# Reading the interface of a minibinder against an EVE domain-containing protein

The target is an EVE domain-containing protein from Chloroflexota.

Target sequence: MANNYWMIVQTEENYKITSDRGFDLVGLTKRQRKRAQRMEPEDRLLFYISGSRKWAASAYVESECFEDEEIIWESIGTRNEIYPYRAKIRKGIALKPDKYINGLELGPTLEYTKRWSPKLWYLAFVDTIHLLPQRDFNLIENEMRRTLKKKLVEVKAENDS

Starting binder sequence: QEEEEDEWLEEFYEEAFEFIEENAEDNDMSLEELLEMFRQFLKSINPSDYDDVDDVLEEFKEMIQMYREYQ

In silico complex, binder last:
Amino acid sequence: MANNYWMIVQTEENYKITSDRGFDLVGLTKRQRKRAQRMEPEDRLLFYISGSRKWAASAYVESECFEDEEIIWESIGTRNEIYPYRAKIRKGIALKPDKYINGLELGPTLEYTKRWSPKLWYLAFVDTIHLLPQRDFNLIENEMRRTLKKKLVEVKAENDS
Amino acid sequence: QEEEEDEWLEEFYEEAFEFIEENAEDNDMSLEELLEMFRQFLKSINPSDYDDVDDVLEEFKEMIQMYREYQ
Repeated sequence: MANNYWMIVQTEENYKITSDRGFDLVGLTKRQRKRAQRMEPEDRLLFYISGSRKWAASAYVESECFEDEEIIWESIGTRNEIYPYRAKIRKGIALKPDKYINGLELGPTLEYTKRWSPKLWYLAFVDTIHLLPQRDFNLIENEMRRTLKKKLVEVKAENDS
Repeated sequence: QEEEEDEWLEEFYEEAFEFIEENAEDNDMSLEELLEMFRQFLKSINPSDYDDVDDVLEEFKEMIQMYREYQ
């Protein structure tokens, strides 16, 4: 069984909606139909915020793709987008905004971005859904784990005595 | 089926080159920059992931917008 590792690109506003719902659902654009339909249970997700170029969270896919017209996420520009291709998900790691993983250091080093010059790595992330090499997914998610471990140590130190 | 994919790609190239020519004349990007970005874009996509040529063109135009925004 080969799991896929996906990256979902969202605006700050739409990521906030996903996060506020507790990471129960991901929605993809009409343009992304074919990629969305490749998502399967046990696949992994990584959330990237396009404006700030940071990774914020990871998740697990829990359903196959289904279509729904309920308005959840905000459309960008004039497209009247409703993000109709959806999958149920559950939260993996979710960071607070001050701990998001900055793309400037890791972005240029990824296998996914290596075709792009180091200054233009962010162009590899045009579009809302990307199939990542497992190595890239693990690199970023491990950095999230390190960030959580560091925060727990800081909180523990503050609360002593 | 194969012939339909070849015709689809030819339509995409024609429309993409038209966009490149129009934007090279009156914007911050030279023709050489646009062609290089087009070459990189082509390497980054799988045509079978898209329903039609307009979706691919829209994605290419968004990449150009992203480049301009972050210059």

No measured affinities lie behind the outcomes described here; they and the structures alike are computed predictions.

## Helix 3 over the target's Leu120 to Asp127 stretch

The first step puts serine in place of Tyr67, near the end of the binder's helix 3. The change is predicted to be strongly deleterious, and the starting design stays as the template. In that template, Tyr67 lies against two target leucines, Leu120 and Leu123. With serine there, the complex can no longer be modelled reliably, so no new contacts can be read. A likely reason is lost packing: serine is small and polar, and it cannot cover two leucines as an aromatic ring does.

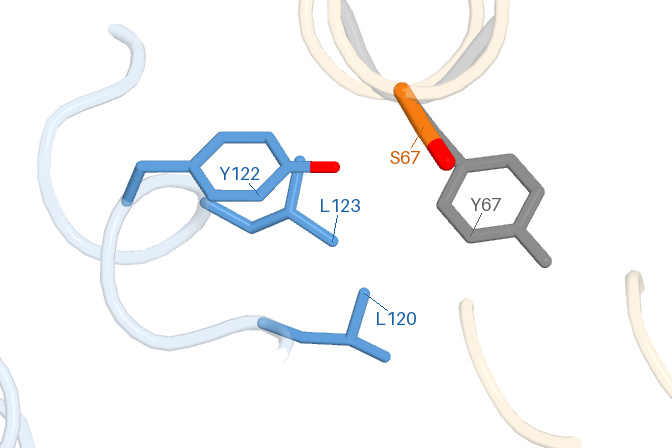
Close-up of serine in place of Tyr67, laid onto the earlier design's pose, with the target's Leu120, Tyr122 and Leu123; the old side chain is gray, the new one orange and the target's residues blue. These views use one predicted model apiece and draw its polar contacts as dashes; some don't hold up in repeat predictions, and the text doesn't count them.

The next step turns to Glu59, earlier on the same helix, and places arginine there. This too is predicted to be strongly deleterious, so the template is unchanged. Glu59 rests against the target's Val126 and Asp127, and its negative charge sits close to that of Asp127. Arginine replaces this like-charge pairing with opposite charges, which on paper should help. Yet the model gives no trustworthy placement for the variant, and the contacts do not explain why.

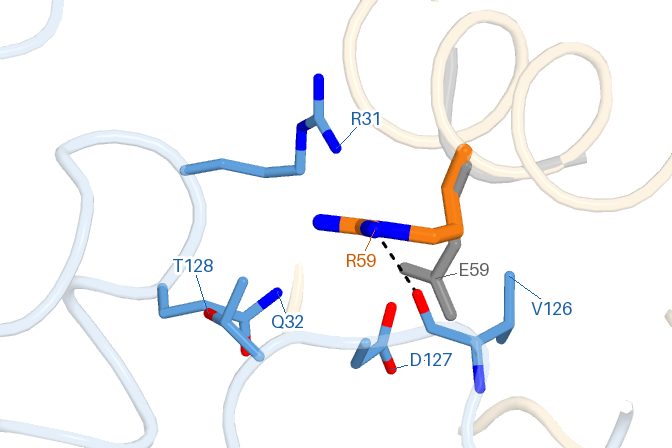
Close-up of arginine in place of Glu59, with the target's Arg31, Gln32, Val126, Asp127 and Thr128.

## Helix 2 beside the target's Trp116

The third step moves to helix 2, with threonine in place of Gln40. The change is predicted to be strongly beneficial, and the variant becomes the new template. Before it, Gln40 lies against the target's Trp116. Threonine keeps that contact and adds one with the target's Arg115, while the binder's Met37, one helical turn earlier, now also reaches Trp116. Threonine is smaller than glutamine and carries a methyl group, which may suit the greasy face of a tryptophan better than a long polar amide does.

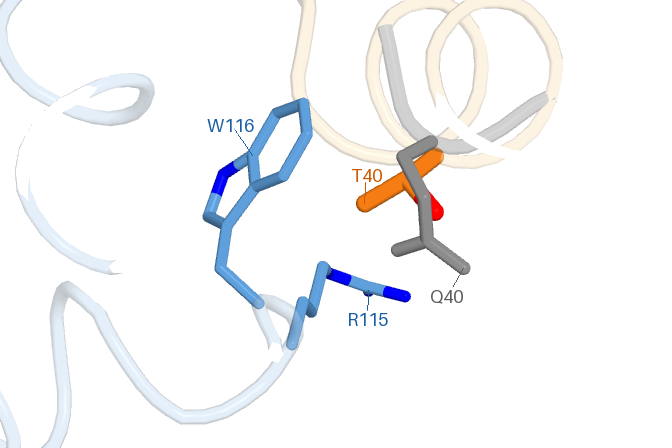
Close-up of threonine in place of Gln40, with the target's Arg115 and Trp116.

## The end of helix 3 and the binder's loop

Two changes come together in the following step, both near the end of helix 3: glutamate in place of Met66 and serine in place of Tyr70. The pair is predicted to be strongly deleterious, and the threonine variant remains the template. There, Met66 packs against the target's Tyr122, Leu123 and Val126. Tyr70 sits over the target's Arg53 and Tyr122, and its side chain hydrogen-bonds to the backbone of the target's Ser50. The variant has no dependable modelled pose. A charged glutamate is a poor match for the largely hydrophobic surroundings of Met66, which may contribute, but this step cannot divide the loss between the two changes.

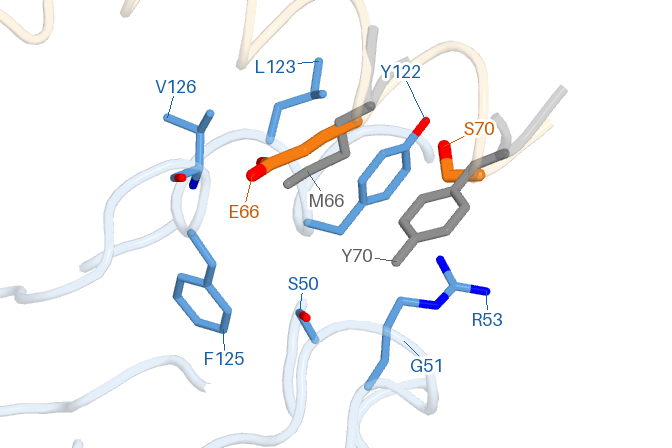
Close-up of serine in place of Tyr70 and glutamate in place of Met66, laid onto the earlier design's pose, with the target's Ser50, Gly51, Arg53, Tyr122, Leu123, Phe125 and Val126.

Another double change follows: tyrosine in place of Phe41, on helix 2, and arginine in place of Tyr50, in the loop before helix 3. Together they are predicted to be strongly deleterious, and the template holds. Phe41 makes only marginal contact with the target's Trp116. Tyr50 hydrogen-bonds to the target's Lys34, but through its backbone, so swapping the side chain need not break that bond directly. Once again the complex cannot be placed with confidence. Arginine does bring a positive charge close to Lys34, and repulsion could play a part, though neither change can be blamed on its own.

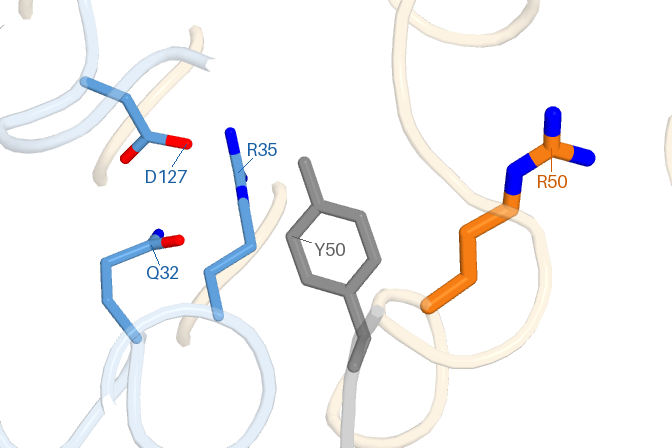
Close-up of arginine in place of Tyr50, laid onto the earlier design's pose, with the target's Gln32, Arg35 and Asp127.

The next step returns to Tyr67 with a far gentler substitution, phenylalanine, which keeps the ring and removes only the hydroxyl. Even so, the change is predicted to be strongly deleterious, and the template does not move. Tyr67 still packs on the target's Leu120 and Leu123 in the template, and phenylalanine should be able to do the same. Nevertheless, the model finds no reliable arrangement. Nothing in the template's contacts shows a role for the hydroxyl, so the size of this loss stays unexplained.

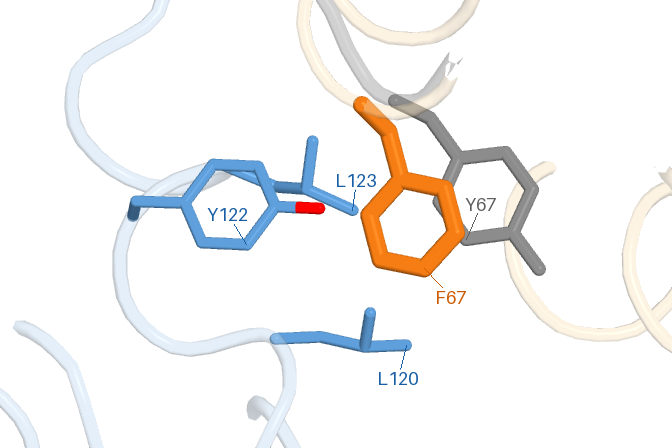
Close-up of phenylalanine in place of Tyr67, laid onto the earlier design's pose, with the target's Leu120, Tyr122 and Leu123.

Serine in place of Tyr70 now comes back with a different partner, isoleucine in place of Met37 on helix 2. This pair is predicted to be beneficial, and it becomes the template. Isoleucine keeps both of Met37's contacts, with the target's Trp116 and Leu123. Serine gives up the bond to the backbone of Ser50 but hydrogen-bonds to the target's Arg53 and still touches Tyr122. Since serine is small and polar, it may sit comfortably beside an arginine at this edge of the interface. The gain belongs to the pair, as neither change is tried alone.

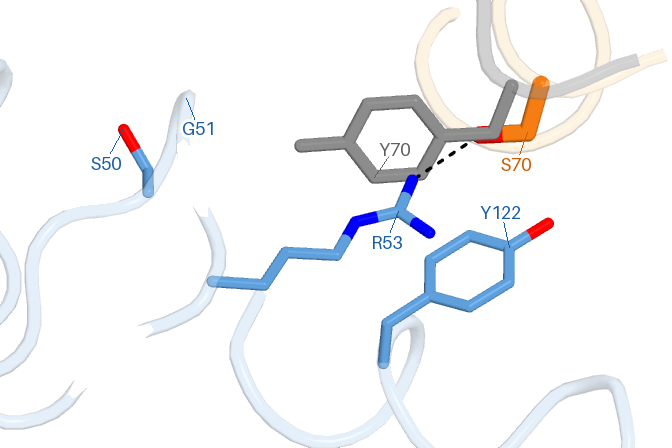
Close-up of serine in place of Tyr70, with the target's Ser50, Gly51, Arg53 and Tyr122.

## The middle of helix 3 and its surroundings

Here glycine replaces Lys43, towards the end of helix 2, and isoleucine replaces Met63, in the middle of helix 3. The combination is predicted to be neutral, and the template is kept. Lys43 packs on the target's Arg115; glycine has no side chain to do so, but its backbone hydrogen-bonds to the same residue. Isoleucine holds all three of Met63's partners, the target's Trp116, Leu123 and Val126. Nearby, the binder's Glu59 loses its contact with Val126. One hydrophobic side chain has replaced another at position 63, which fits the small overall effect.

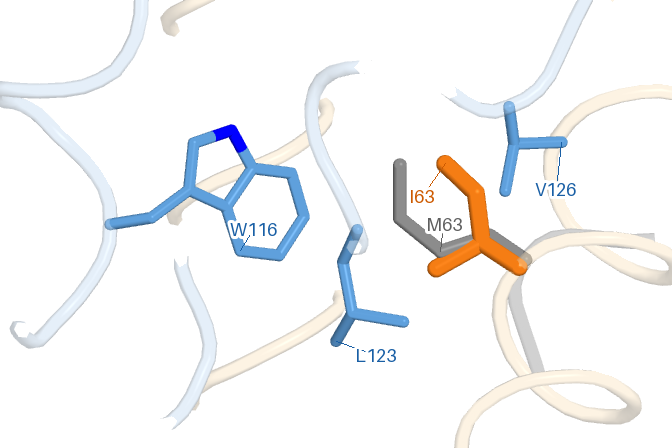
Close-up of isoleucine in place of Met63, with the target's Trp116, Leu123 and Val126.

The following step enlarges two side chains on helix 3, with tyrosine in place of Asp55 and tryptophan in place of Met66. The outcome is predicted to be strongly deleterious, and the template stands. Asp55 lies against the target's Arg31, whereas tyrosine has no lasting contact with the target. Met66 packs on Tyr122, Leu123 and Val126; tryptophan instead meets the target's Ile76, Arg79, Val126, Asp127 and Thr128, because the whole binder is modelled in a different pose. The bulk of tryptophan may be too much for the space Met66 fills, but the two changes are not separated.

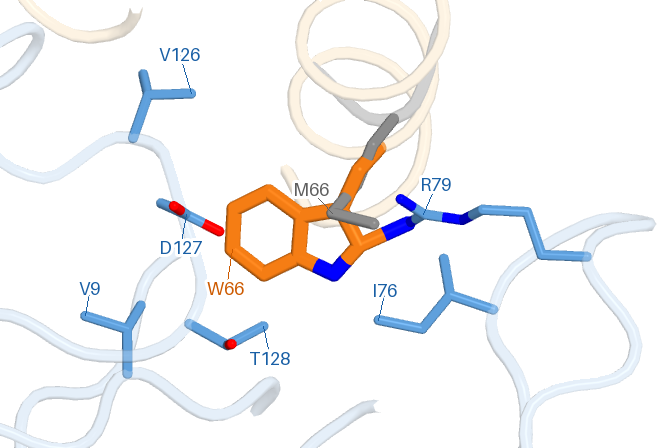
Close-up of tryptophan in place of Met66, with the old binder laid onto the new pose and the target's Val9, Ile76, Arg79, Val126, Asp127 and Thr128.

Next, glycine replaces Asp28, in a loop that does not touch the target, and valine replaces Glu59. Together they are predicted to be beneficial, and this variant becomes the template. Position 28 has no steady contact with the target before or after. Valine keeps Glu59's contacts with Val126 and Asp127 and adds the target's Arg31. The binder's Tyr50 also settles in more fully: it packs on Arg31, and its side chain hydrogen-bonds to the target's Gln32 and Asp127. In exchange, the binder's Asp51 loses a salt bridge with Lys34. Valine removes a negative charge from beside Asp127, a plausible source of relief, although the glycine came with it and its share is unknown.

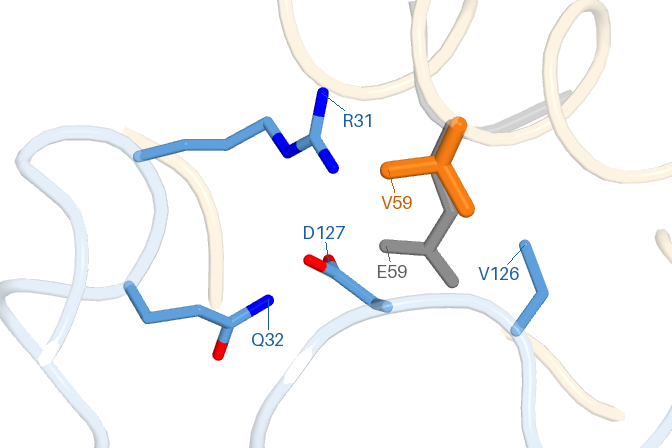
Close-up of valine in place of Glu59, with the target's Arg31, Gln32, Val126 and Asp127.

## Glu62, Tyr67 and the binder's first residue

This step shortens an acid on helix 3, with aspartate in place of Glu62. It is predicted to be neutral, leaving the template as it was. Glu62 forms salt bridges with the target's Arg31 and Arg79, although its charge also lies close to Asp127. Aspartate keeps both salt bridges. Around it, the side chain of the binder's Tyr50 trades its hydrogen bond to Gln32 for one to the target's Arg35. The preserved negative charge probably accounts for much of the similarity.

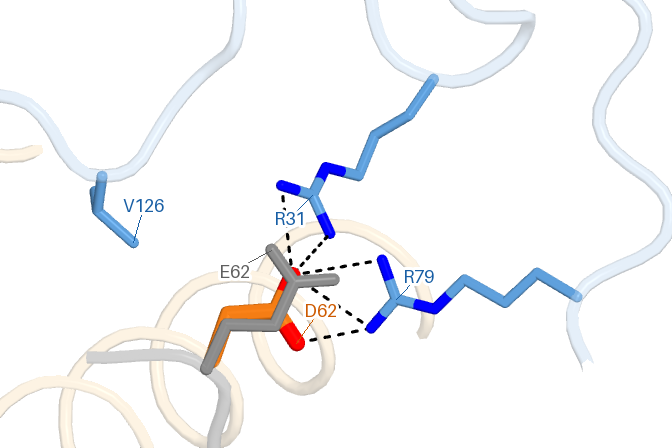
Close-up of aspartate in place of Glu62, with the target's Arg31, Arg79 and Val126.

Glutamine in place of Glu62 goes further, removing the charge while nearly keeping the size. Again the prediction is neutral, and the template carries on. Glutamine hydrogen-bonds to Arg31 and packs on Val126, but the contact with Arg79 is gone, and the binder's neighbouring Glu58 loses its salt bridge with Arg31. Weaker attraction to the arginines may be offset by the absence of a negative charge near Asp127.

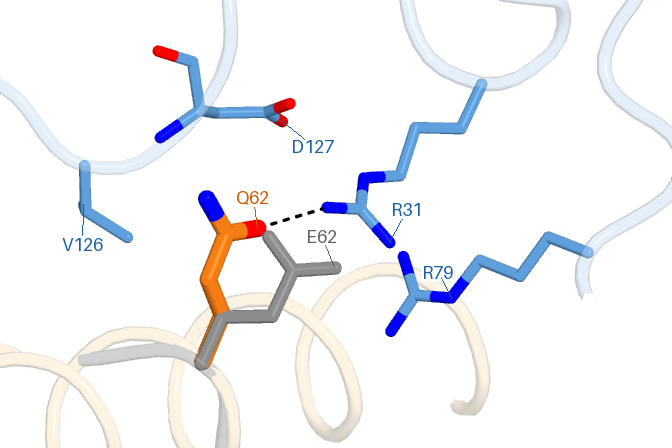
Close-up of glutamine in place of Glu62, with the target's Arg31, Arg79, Val126 and Asp127.

Phenylalanine in place of Tyr67 is now tried again, in a template that has since acquired Ile37, Ser70, Gly28 and Val59. This time the change is predicted to be neutral, and the template keeps its tyrosine. Both side chains pack on the target's Leu120 and Leu123, which suggests that the ring matters more here than the hydroxyl. Why the same substitution was so costly in the earlier template is not evident from the contacts; the effect of a change can depend on the design around it.

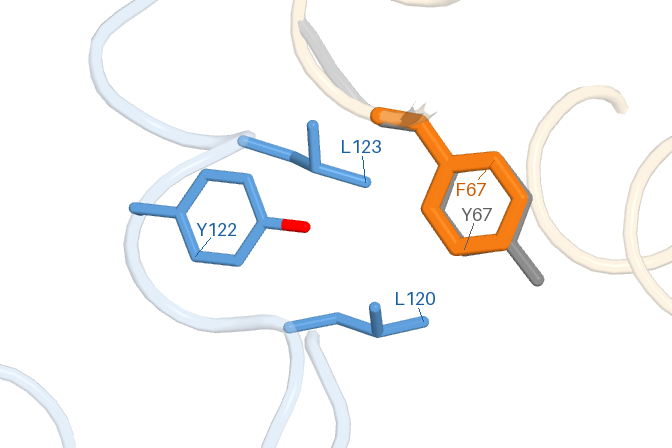
Close-up of phenylalanine in place of Tyr67, with the target's Leu120, Tyr122 and Leu123.

At the very start of the chain, methionine takes the place of Gln1. The change is predicted to be neutral, so the template persists. Neither residue has a steady contact with the target, and a substitution this far from the interface would be expected to matter little.

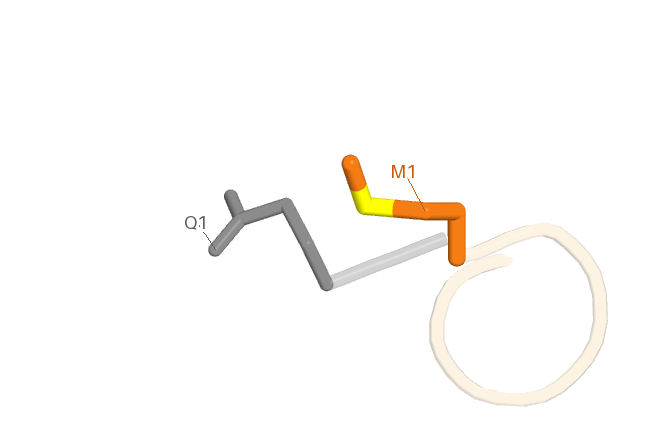
Close-up of methionine in place of Gln1, where no target residue is close enough to be drawn.

## The binder's loop and the charged side of helix 3

Alanine in place of Ser48, in the loop before helix 3, is combined here with aspartate in place of Glu62. The pair is predicted to be neutral, and the template is retained. Ser48 hydrogen-bonds to the target's Lys34 through its backbone, and alanine does the same, as one would expect of a bond that does not use the side chain. Aspartate again holds Arg31 and Arg79, and Tyr50 again exchanges Gln32 for Arg35.

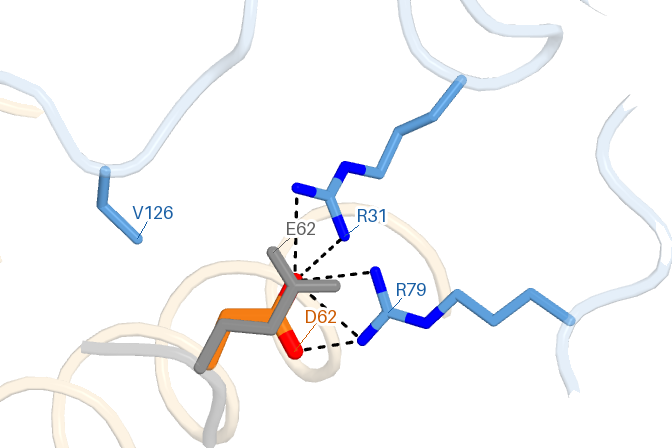
Close-up of aspartate in place of Glu62, with the target's Arg31, Arg79 and Val126.

The next pair is leucine in place of Phe41, on helix 2, and glutamine in place of Glu58, on helix 3. It is predicted to be strongly deleterious, and the template survives. Glu58 packs on the target's Arg31 and Arg79 and forms salt bridges with both; glutamine merely grazes them. Phe41's slight contact with Trp116 disappears. The damage spreads, too: Ile37 loses Trp116, Thr40 loses Arg115, and Tyr50 loses its bond to Gln32. Removing a negative charge that faces two arginines is a reasonable suspect, but the leucine may share the responsibility.

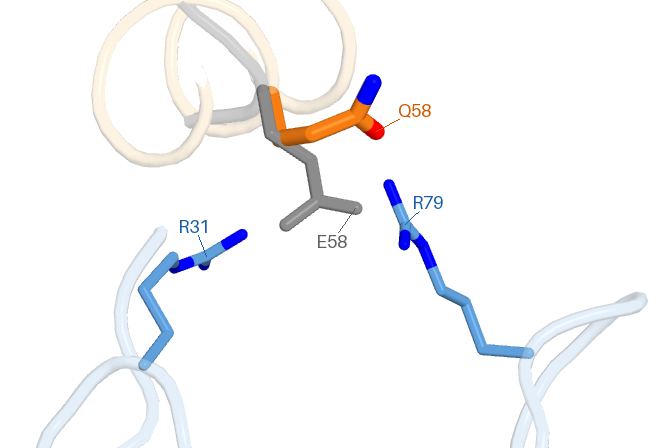
Close-up of glutamine in place of Glu58, with the target's Arg31 and Arg79.

Arginine in place of Glu15, on helix 1, then joins phenylalanine in place of Tyr67. The prediction is neutral, and the template stays put. Position 15 has no steady contact with the target in either form, so even a reversal of charge has little there to act on. Phenylalanine once more packs on Leu120 and Leu123, just as tyrosine does.

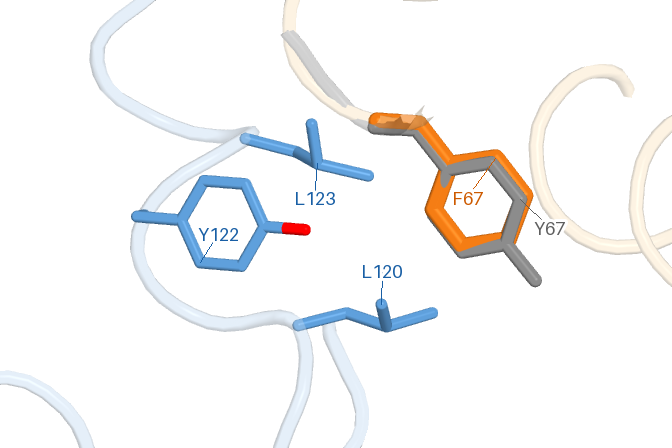
Close-up of phenylalanine in place of Tyr67, with the target's Leu120, Tyr122 and Leu123.

Glutamate in place of Tyr50 is a single change in the loop. It is predicted to be strongly deleterious, and the template remains. Tyr50 packs on Arg31, its side chain hydrogen-bonds to Gln32 and Asp127, and its backbone bonds to Lys34. Glutamate keeps only a faint contact with Lys34. Its neighbours let go as well: Ser48 loses its backbone bond to Lys34, and Asp49 loses its packing and salt bridge with Arg35. Glutamate lacks tyrosine's aromatic ring, which probably helps to anchor this loop.

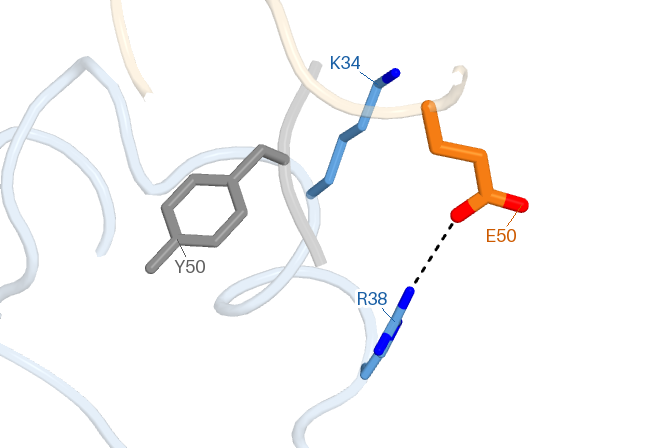
Close-up of glutamate in place of Tyr50, with the old binder laid onto the new pose and the target's Lys34 and Arg38.

Threonine in place of Glu62 removes both the charge and much of the length at that position. The change is predicted to be neutral, and the template is not replaced. Threonine packs on Val126 but gives up the salt bridges with Arg31 and Arg79, and Glu58 loses its own with Arg31. Tyr50 shifts its bond from Gln32 to Arg35. As with glutamine, losing a negative charge near Asp127 may compensate for the lost salt bridges.

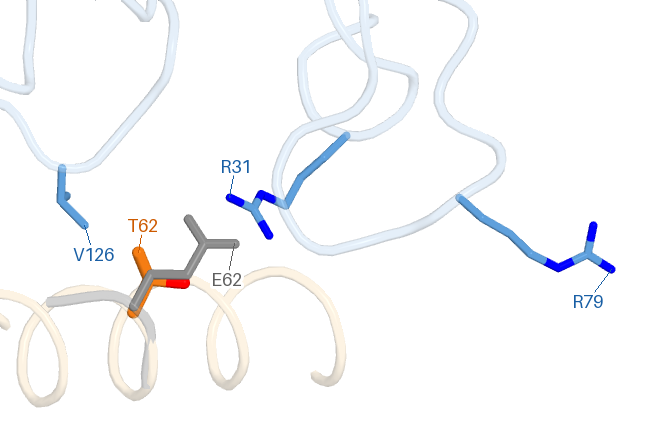
Close-up of threonine in place of Glu62, with the target's Arg31, Arg79 and Val126.

The best design overall is therefore the template that gained Gly28 and Val59, which also carries Thr40, Ile37 and Ser70. It is predicted to be a far stronger binder than the starting design, and its interface is modelled with confidence.

Final binder sequence: QEEEEDEWLEEFYEEAFEFIEENAEDNGMSLEELLEIFRTFLKSINPSDYDDVDDVLEVFKEMIQMYRESQ

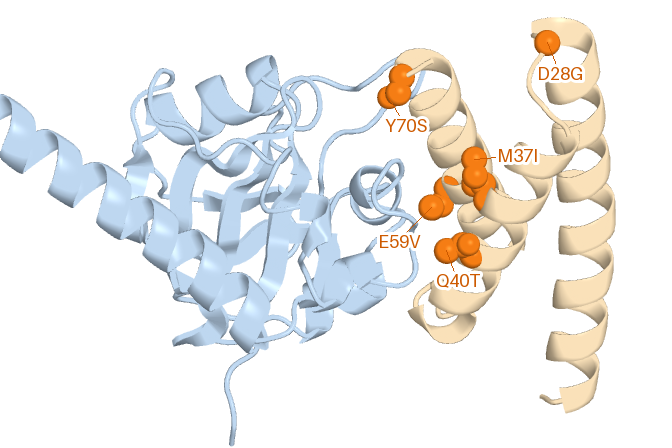
The whole final complex, with the target in pale blue, the binder in pale orange and the side chains that differ from the start as orange spheres.

## What this target wants from a binder

The predictions favor a hydrophobic strip facing the target's Trp116, Leu120, Leu123 and Val126. On helix 2, position 37 suits isoleucine and position 40 suits threonine; only the threonine is supported by a change made alone. On helix 3, position 63 appears to accept either methionine or isoleucine. Position 66 is best left as methionine, since glutamate and tryptophan both accompany large predicted losses, each alongside another change. Position 67 needs an aromatic ring: serine fares badly, while phenylalanine matches tyrosine only in the later template. Serine at position 70 is part of the best design, but its own contribution is unproven.

Next to this strip, the target's Arg31, Arg33, Lys34, Arg35 and Arg79 call for negative charge in the right places. Glu58 looks worth keeping, with the caution that its replacement was tried only alongside a change at Phe41. Asp49 and Asp51 form salt bridges with Arg35 and Arg33 and were never varied. Position 62 is forgiving, as aspartate, glutamine and threonine are all predicted to perform like glutamate. Tyr50 is the loop residue to protect: glutamate alone is predicted to cost a great deal, and arginine fails in company.

Asp127 is the exception on this positively charged surface. Close to it, at position 59, the predictions favor valine, with some doubt because Gly28 arrived in the same step, and they speak against arginine. The things to avoid are a small polar residue at 67, a charged residue at 50, and charge or extra bulk at 66. Changes at positions 1 and 15, away from the target, offer little predicted gain.